Side-chain replacements in a minibinder for S-adenosylmethionine decarboxylase

The target is the S-adenosylmethionine decarboxylase proenzyme from Cyanophyceae: MQSYPVGDTPLVPVGRHCILELYDCPTHLLNNPVFIKQALEEAAKVAKSTLLSEVTHHFEPYGVTGLALLAESHISIHTWPEYGYIAVDIFTCGEYAEPEKACKYLVQAFQASSHTLLTLPRGKLSPEIQKRLEESLVLQVAEC

The starting minibinder has 77 residues: GPREKMEEYIAELDGFAEPKKSDLEKLVVIIARFIDAQPRLRAEGTPQSLDDGWRLFYQFMDKFSAIIGKLYEIFQQ

Folding the sequences together gives this model.
């Protein structure tokens, strides 16, 4: 069984959804809305996606959420400076988008000591492929 | 609890069937709150709570992605 079996089937998925968690990041990077905004902009470039709009929100006393609206979908970043933890999701449509490269960039930019990355095909899928994807996802997440 | 909060935030997305450019800031808050609840559900530590965490995540992201698709069309105008 492939980690992402839907990508090899006759039904081509509409897009890809990367779910990235970053652990043990230096705290000073995570509570800085300007840095998060810059990271979103660079991640969009790396994913080969057009950035249309973006917004950041700084939570008191800690935490930043950033959302970038892209031509092919979105990037969101959520930080927990108190835990050195970041949750990222990147959804892209289209053959030429490279969301996994944006995830790799973010791992380095936030200096994460470790991370988990899950890539899911999204779109119209047969019930059999959806079932296999859900089974694969459960196995990948259970160790976090 | 965190499951009920995640369900509540999923339901909030129903208010964005006809989104506007100004709704982007509201959506940022909603997704931030939803993502904050997921680690708390995971911390319950049962196979059911882990499975529910991912199932609710997919439900939220399906609705959220649909809203973003509509905003994309609006921003292209």
């Amino acid at each position: 069984m492939q980690s992402y079996p839907v990508g090899d089937t006759p039904l081509v998925p509409v897009g890809r959804h990367c779910i990235l968690e970053l652990y043990d990041c230096p705290t000073h990077l995570l509570n800085n809305p300007v840095f998060i905004k810059q990271a979103l902009e660079e991640a969009a470039k790396v994913a080969k996606s057009t950035l249309l709009s973006e917004v950041t929100h700084h939570f008191e006393p800690y935490g930043v959420t950033g959302l970038a609206l892209l031509a092919e979908s979105h990037i969101s970043i959520h930080t927990w400076p108190e835990y050195g933890y970041i949750a990222v999701d990147i959804f892209t449509c289209g053959e030429y988008a490279e969301p996994e490269k944006a995830c790799k960039y973010l791992v380095q930019a936030f200096q994460a000591s470790s991370h988990t990355l899950l890539t899911l095909p999204r779109g119209k899928l047969s019930p059999e492929i959806q079932k296999r994807l859900e089974e694969s996802l459960v196995l990948q997440v259970a160790e976090c | 609890g965190p499951r009920e909060k995640m369900e509540e935030y999923i339901a909030e997305l129903d208010g964005f069937a006809e989104p506007k450019k100004s709704d982007l800031e509201k959506l940022v808050v909603i997704i931030a709150r939803f993502i904050d609840a997921q680690p708390r559900l995971r911390a319950e530590g049962t196979p059911q709570s882990l499975d529910d965490g991912w199932r609710l995540f997919y439900q939220f992201m399906d609705k959220f992605s649909a809203i973003i698709g509509k905003l994309y069309e609006i921003f292209q105008q």

The binder's second and third helices lie across the target's β-sheet. The site mixes hydrophobic target residues, including Ile19, Leu67, Leu69 and Trp80, with polar ones, including His17, His78 and Asp89. All structures and binding effects here are computed estimates that await experimental testing. Each mutant is made from, and compared with, the best design so far, called the template.

What is the binding consequence of L24F, F57W, M61E and I68V together? Predicted binding is reduced, so the starting design remains the template. There, binder Phe57 rests on target Ile19, binder Met61 on target His17 and Asp89, and binder Ile68 on target Leu69, Ser73 and His74, while binder Leu24 only grazes the sheet. The mutant cannot be placed reliably, so its contacts offer no explanation.

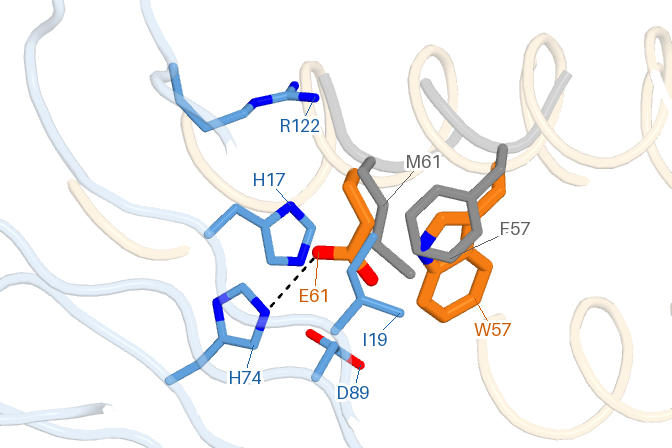
M61E and F57W near target His17, Ile19 and Asp89, with old side chains gray, new ones orange and target residues blue. The close-ups each come from a single predicted structure, whose polar contacts are dashed; the description keeps to bonds found in a majority of the models.

What is the verdict on I31E? Very favorable: predicted binding is far stronger. In the binder's second helix, Ile31 simply leans on target His78. Glutamate keeps that contact and forms hydrogen bonds with target Ser76 and His78 as the pose shifts. Satisfying these polar groups probably outweighs the nearby negative charge of target Asp89. This mutant becomes the template.

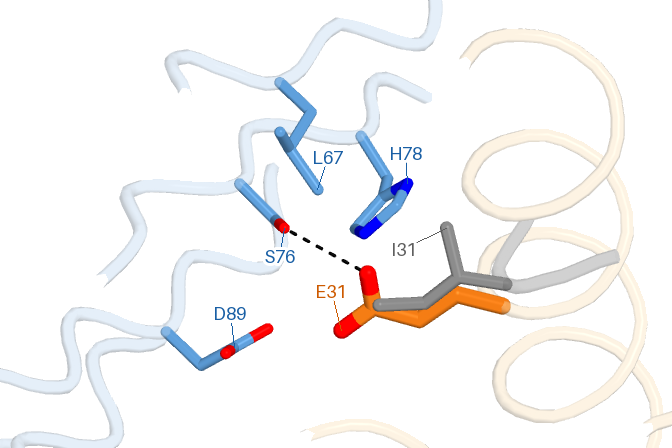
I31E beside target Ser76, His78 and Asp89.

Is I35H with P39F worth making? Probably not; binding is predicted to fall sharply. Binder Ile35 fits against target His78, Trp80 and Ala87, and histidine gives up the alanine contact while gaining a hydrogen bond to target Asp89. Binder Phe39 reaches target Tyr83 and Tyr85, where proline has no lasting partner. Added contacts evidently do not guarantee a better interface.

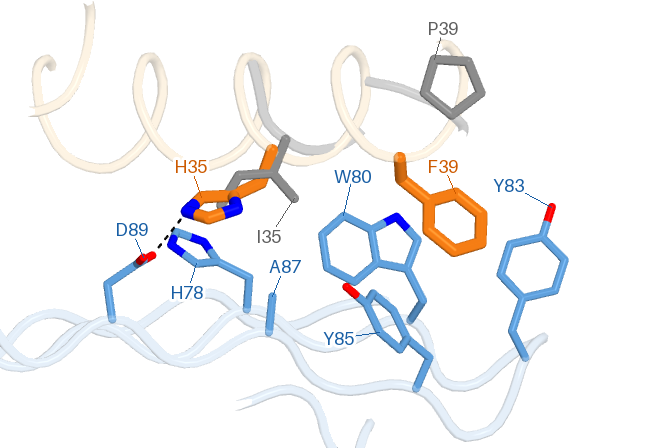
I35H and P39F with target His78, Trp80, Tyr83, Tyr85 and Asp89.

What does I35H alone do to binding? It greatly reduces it in the model. Binder His35 again bonds to target Asp89, but here loses isoleucine's contact with target Trp80. In this background, the hydrogen bond may not repay the cost of burying a more polar side chain.

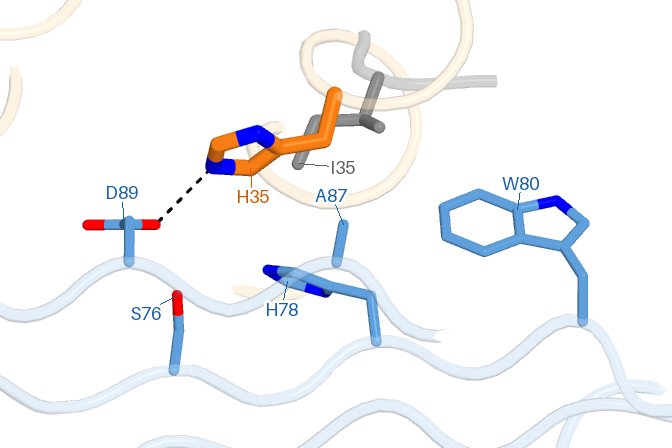
I35H among target His78, Trp80, Ala87 and Asp89.

What is the verdict on A32G with I68M? Unfavorable: much weaker binding is predicted. Binder Ala32 nestles against target Phe59, Thr65 and His78, which glycine hardly reaches. Binder Met68 meets target Leu67, Leu69 and His74 more fully than isoleucine does, but hydrogen bonds to target His57 and His78 disappear elsewhere. The pair does not show which replacement is responsible.

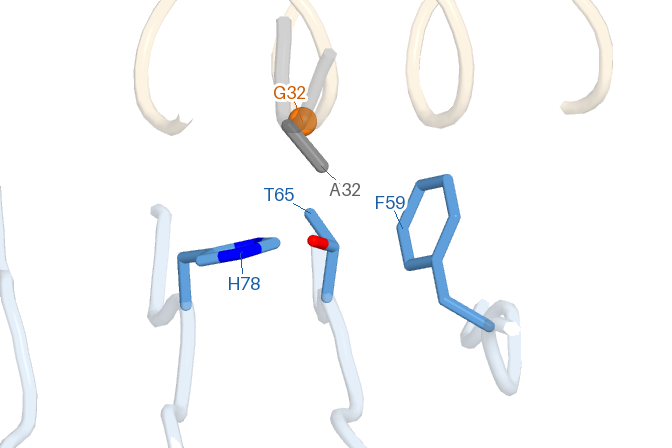
A32G facing target Phe59, Thr65 and His78.

Would Q48E, Y58F, M61E and Y72A pay off together? Probably not; binding is expected to drop. Binder position 48 loses its faint contacts, position 58 stays on target Leu120, and position 72 lets go of target Leu52 and Glu72. Binder Glu61 keeps methionine's contact with target His17 but brings a negative charge near target Asp89. Repulsion and lost packing may both contribute, and the pose also moves.

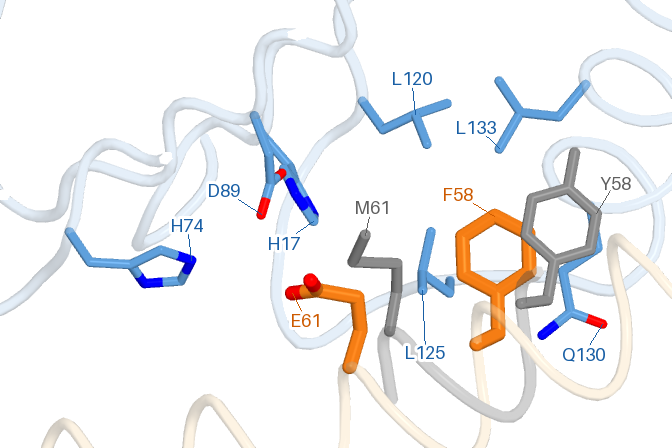
Y58F and M61E near target His17, Asp89 and Leu120.

How do F57Y and I68M affect binding? It is predicted to be greatly reduced. Binder Tyr57 retains phenylalanine's contact with target Ile19 and adds hydrogen bonds to target His17 and Asp89. Binder Met68 again sits closer to the sheet than isoleucine. However, the binder shifts and its second helix loses packing against target His57 and Gly66, which may outweigh the local gains.

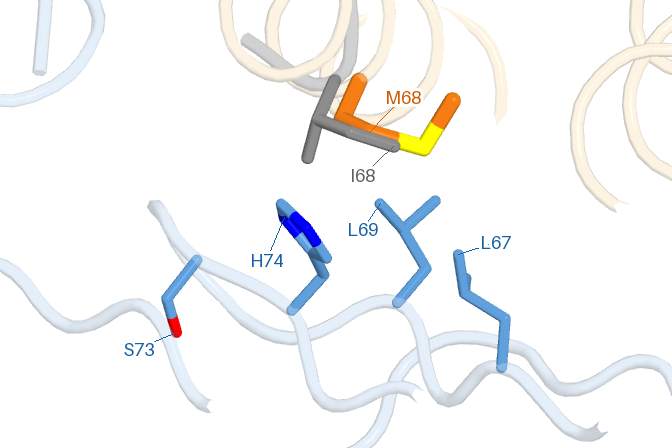
I68M with target Leu67, Leu69, Ser73 and His74.

What is the verdict on E31D, D36A, Q59E and Y72A? Unfavorable: modelled binding is weaker. Binder Asp31, shorter than glutamate, still bonds to target His78 but no longer to Ser76. Binder Ala36 lacks aspartate's hydrogen bond to target Trp80, and binder Ala72 lacks tyrosine's packing. Binder position 59 has no stable partner either way. Any of the losses could matter.

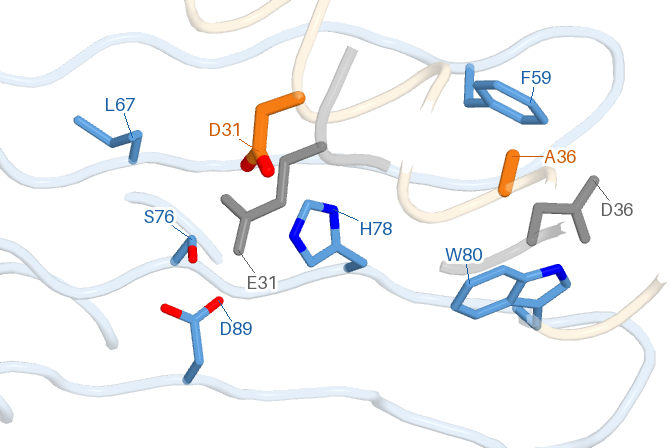
E31D and D36A near target Ser76, His78 and Trp80.

Are R42E and L50F worthwhile? Probably not; a large fall in binding is predicted. Binder Arg42 brushes target Glu21 and Tyr85, and binder Leu50 brushes target Glu134, whereas neither new residue holds a contact. Reversing a charge near target Glu21 could be costly, but such light contacts do not fully explain the loss.

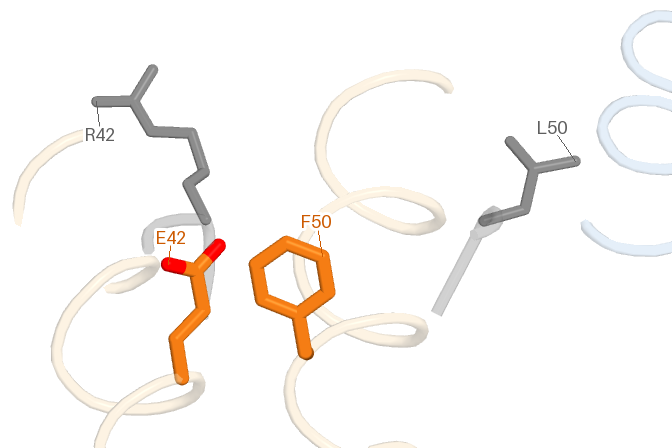
R42E and L50F, with the old binder laid onto the new pose.

What follows from Y72A alone? Reduced binding is predicted. Binder Tyr72 lies against target Leu52, Ala71 and Glu72, while alanine only skims that region. The ring apparently provides useful packing in this template.

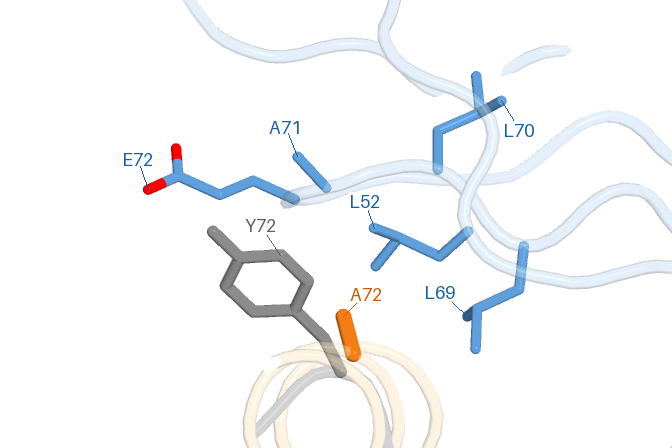
Y72A beside target Leu52, Ala71 and Glu72.

What is the verdict on V29D? Strongly unfavorable: predicted binding is far weaker. Binder Val29 sits against target His57 and Phe59, and the mutant yields no dependable pose. A plausible reason is that a carboxylate pays heavily for shedding water against these rings.

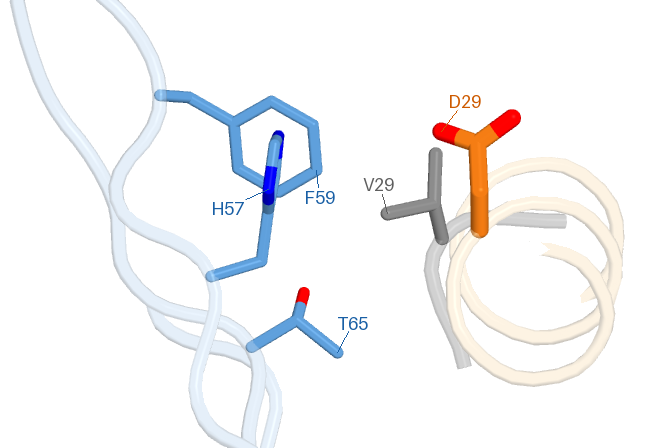
V29D near target His57, Phe59 and Thr65.

Is there anything to gain from V28L with I68S? Probably not; binding is expected to fall steeply. Binder Val28 lies close against target Gly66 and Leu67, and binder Ile68 lightly touches the patch around target Leu69. Leucine might crowd the first site and serine leave the second uncovered, but the mutant's placement is too uncertain to tell.

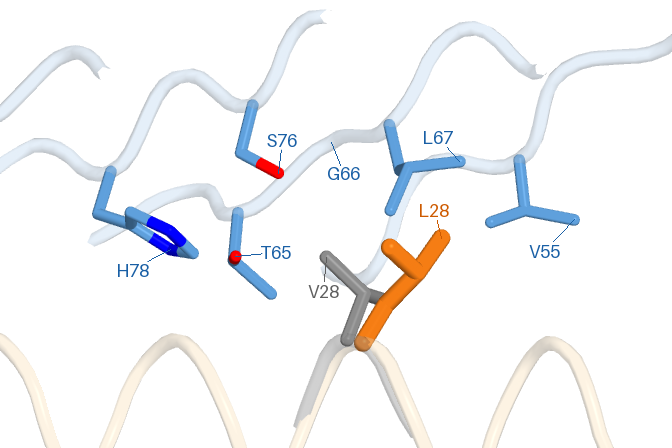
V28L laid onto the earlier design's pose, near target Val55, Thr65, Gly66 and Leu67.

What does P39F do by itself? Predicted binding is essentially unaltered. Unlike proline, binder Phe39 reaches target Tyr83 and Tyr85, and the contacts do not explain why this brings no benefit. The template still carries only I31E.

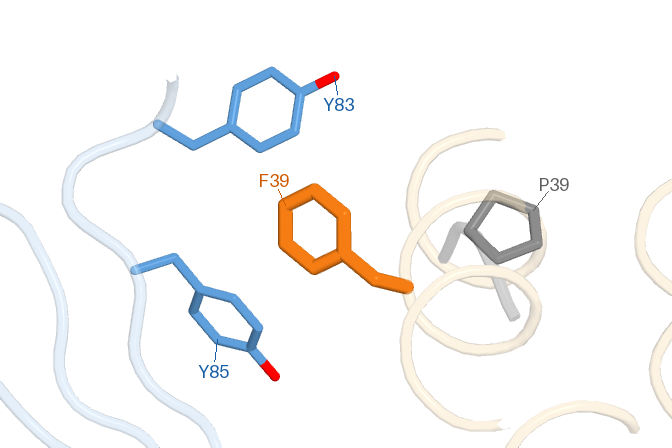
P39F beside target Tyr83 and Tyr85.

What is the verdict on combining I35H, P39F, F57Y and Y72A? Favorable: stronger binding is predicted, and all four enter the template. Binder His35 and Tyr57 both form hydrogen bonds to target Asp89, which isoleucine and phenylalanine cannot do, and the tyrosine also bonds to target His17. Binder Phe39 lies against target Trp80, Tyr83 and Tyr85, while binder Ala72 gives up most of tyrosine's packing.

Singly, I35H and Y72A are setbacks and P39F is neutral, and F57Y has appeared only in a losing pair. A shared polar network around target Asp89 may explain the gain, although no mutant isolates it.

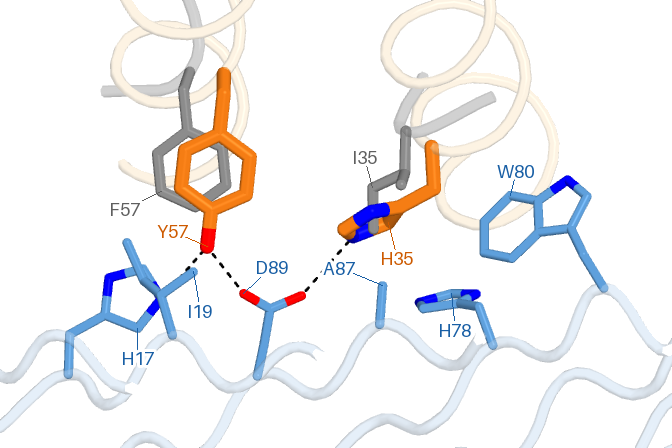
I35H and F57Y with target His17, Ile19, His78, Trp80 and Asp89.

Are A32G and Y58F worth adding? Probably, yes; a gain in binding is predicted, and both are carried forward. Binder Phe58 keeps tyrosine's contacts with target Ile19 and Leu120, a hydrophobic patch that may suit a ring without a hydroxyl. Binder Gly32 loosens alanine's hold on target Phe59 and Thr65, but binder Arg33 and Val28, respectively, take up those partners. A salt bridge from binder Asp62 to target Arg122 is lost. Both replacements also occur in earlier losing combinations, and neither can take sole credit.

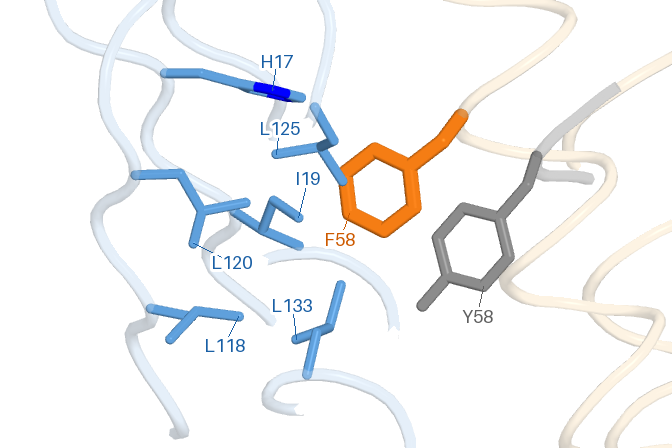
Y58F near target Ile19, Leu118 and Leu120.

What is the consequence of F39L? Computed binding is about the same, and the template keeps phenylalanine. Binder Leu39 touches the same target residues, Trp80, Tyr83 and Tyr85, suggesting that this contact does not require an aromatic ring.

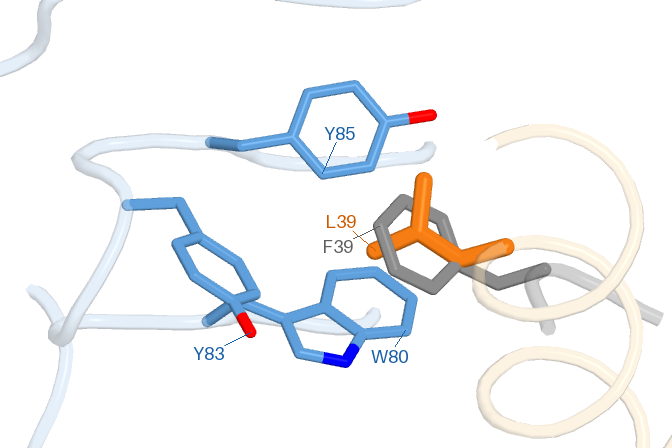
F39L against target Trp80, Tyr83 and Tyr85.

What is the verdict on Q76V? Indifferent: no real change in binding is predicted, so glutamine stays. Binder Gln76 touches target Leu52 and Ala71 and bonds to the latter's backbone. Valine keeps only the leucine contact, while the salt bridge to target Arg122 returns. The hydrogen bond may be worth little, or its loss may be offset.

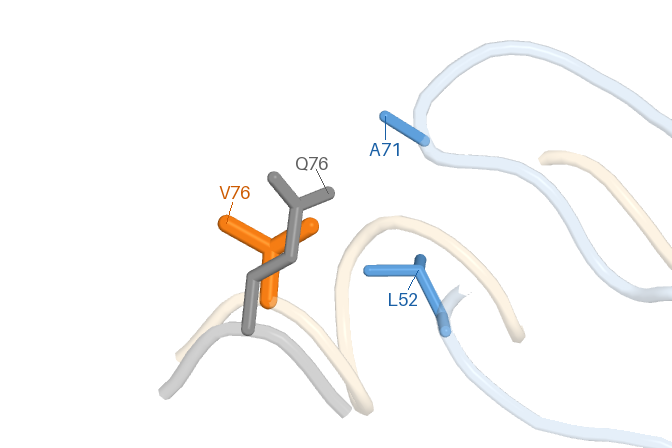
Q76V beside target Leu52 and Ala71.

The best design carries I31E, A32G, I35H, P39F, F57Y, Y58F and Y72A, has a confidently modelled interface, and is predicted to bind far better than the start: GPREKMEEYIAELDGFAEPKKSDLEKLVVIEGRFHDAQFRLRAEGTPQSLDDGWRLYFQFMDKFSAIIGKLAEIFQQ

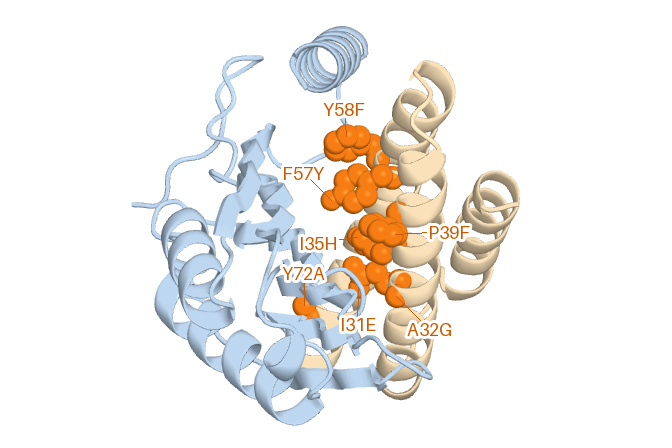
The final complex, with the target pale blue, the binder pale orange and side chains that differ from the start as orange spheres.

The predictions favor a binder that meets the polar part of this sheet with hydrogen bonds. The clearest preference is glutamate at binder position 31, long enough to reach both target Ser76 and His78. Binder His35 and Tyr57 supply partners for target Asp89, but are favored only as part of a combination, and histidine introduced alone is strongly disfavored.

Around this center, the favored design uses hydrophobic side chains. Binder Val28 and Val29 fit against the sheet, binder Trp54 and Phe58 cover target Ile19, and binder Phe64 and Phe75 cover target Leu67 and Leu69. Binder position 39 accepts phenylalanine or leucine, and position 76 glutamine or valine. Binder Gly32 and Ala72 are supported only alongside their accompanying replacements.

The predictions argue most directly against aspartate at binder position 29. Mutants with several replacements also suggest caution over acids at binder positions 42 and 61, a larger side chain at 28 and a shorter one at 31. A new contact is best judged together with its neighbors and with whatever the rest of the interface gives up.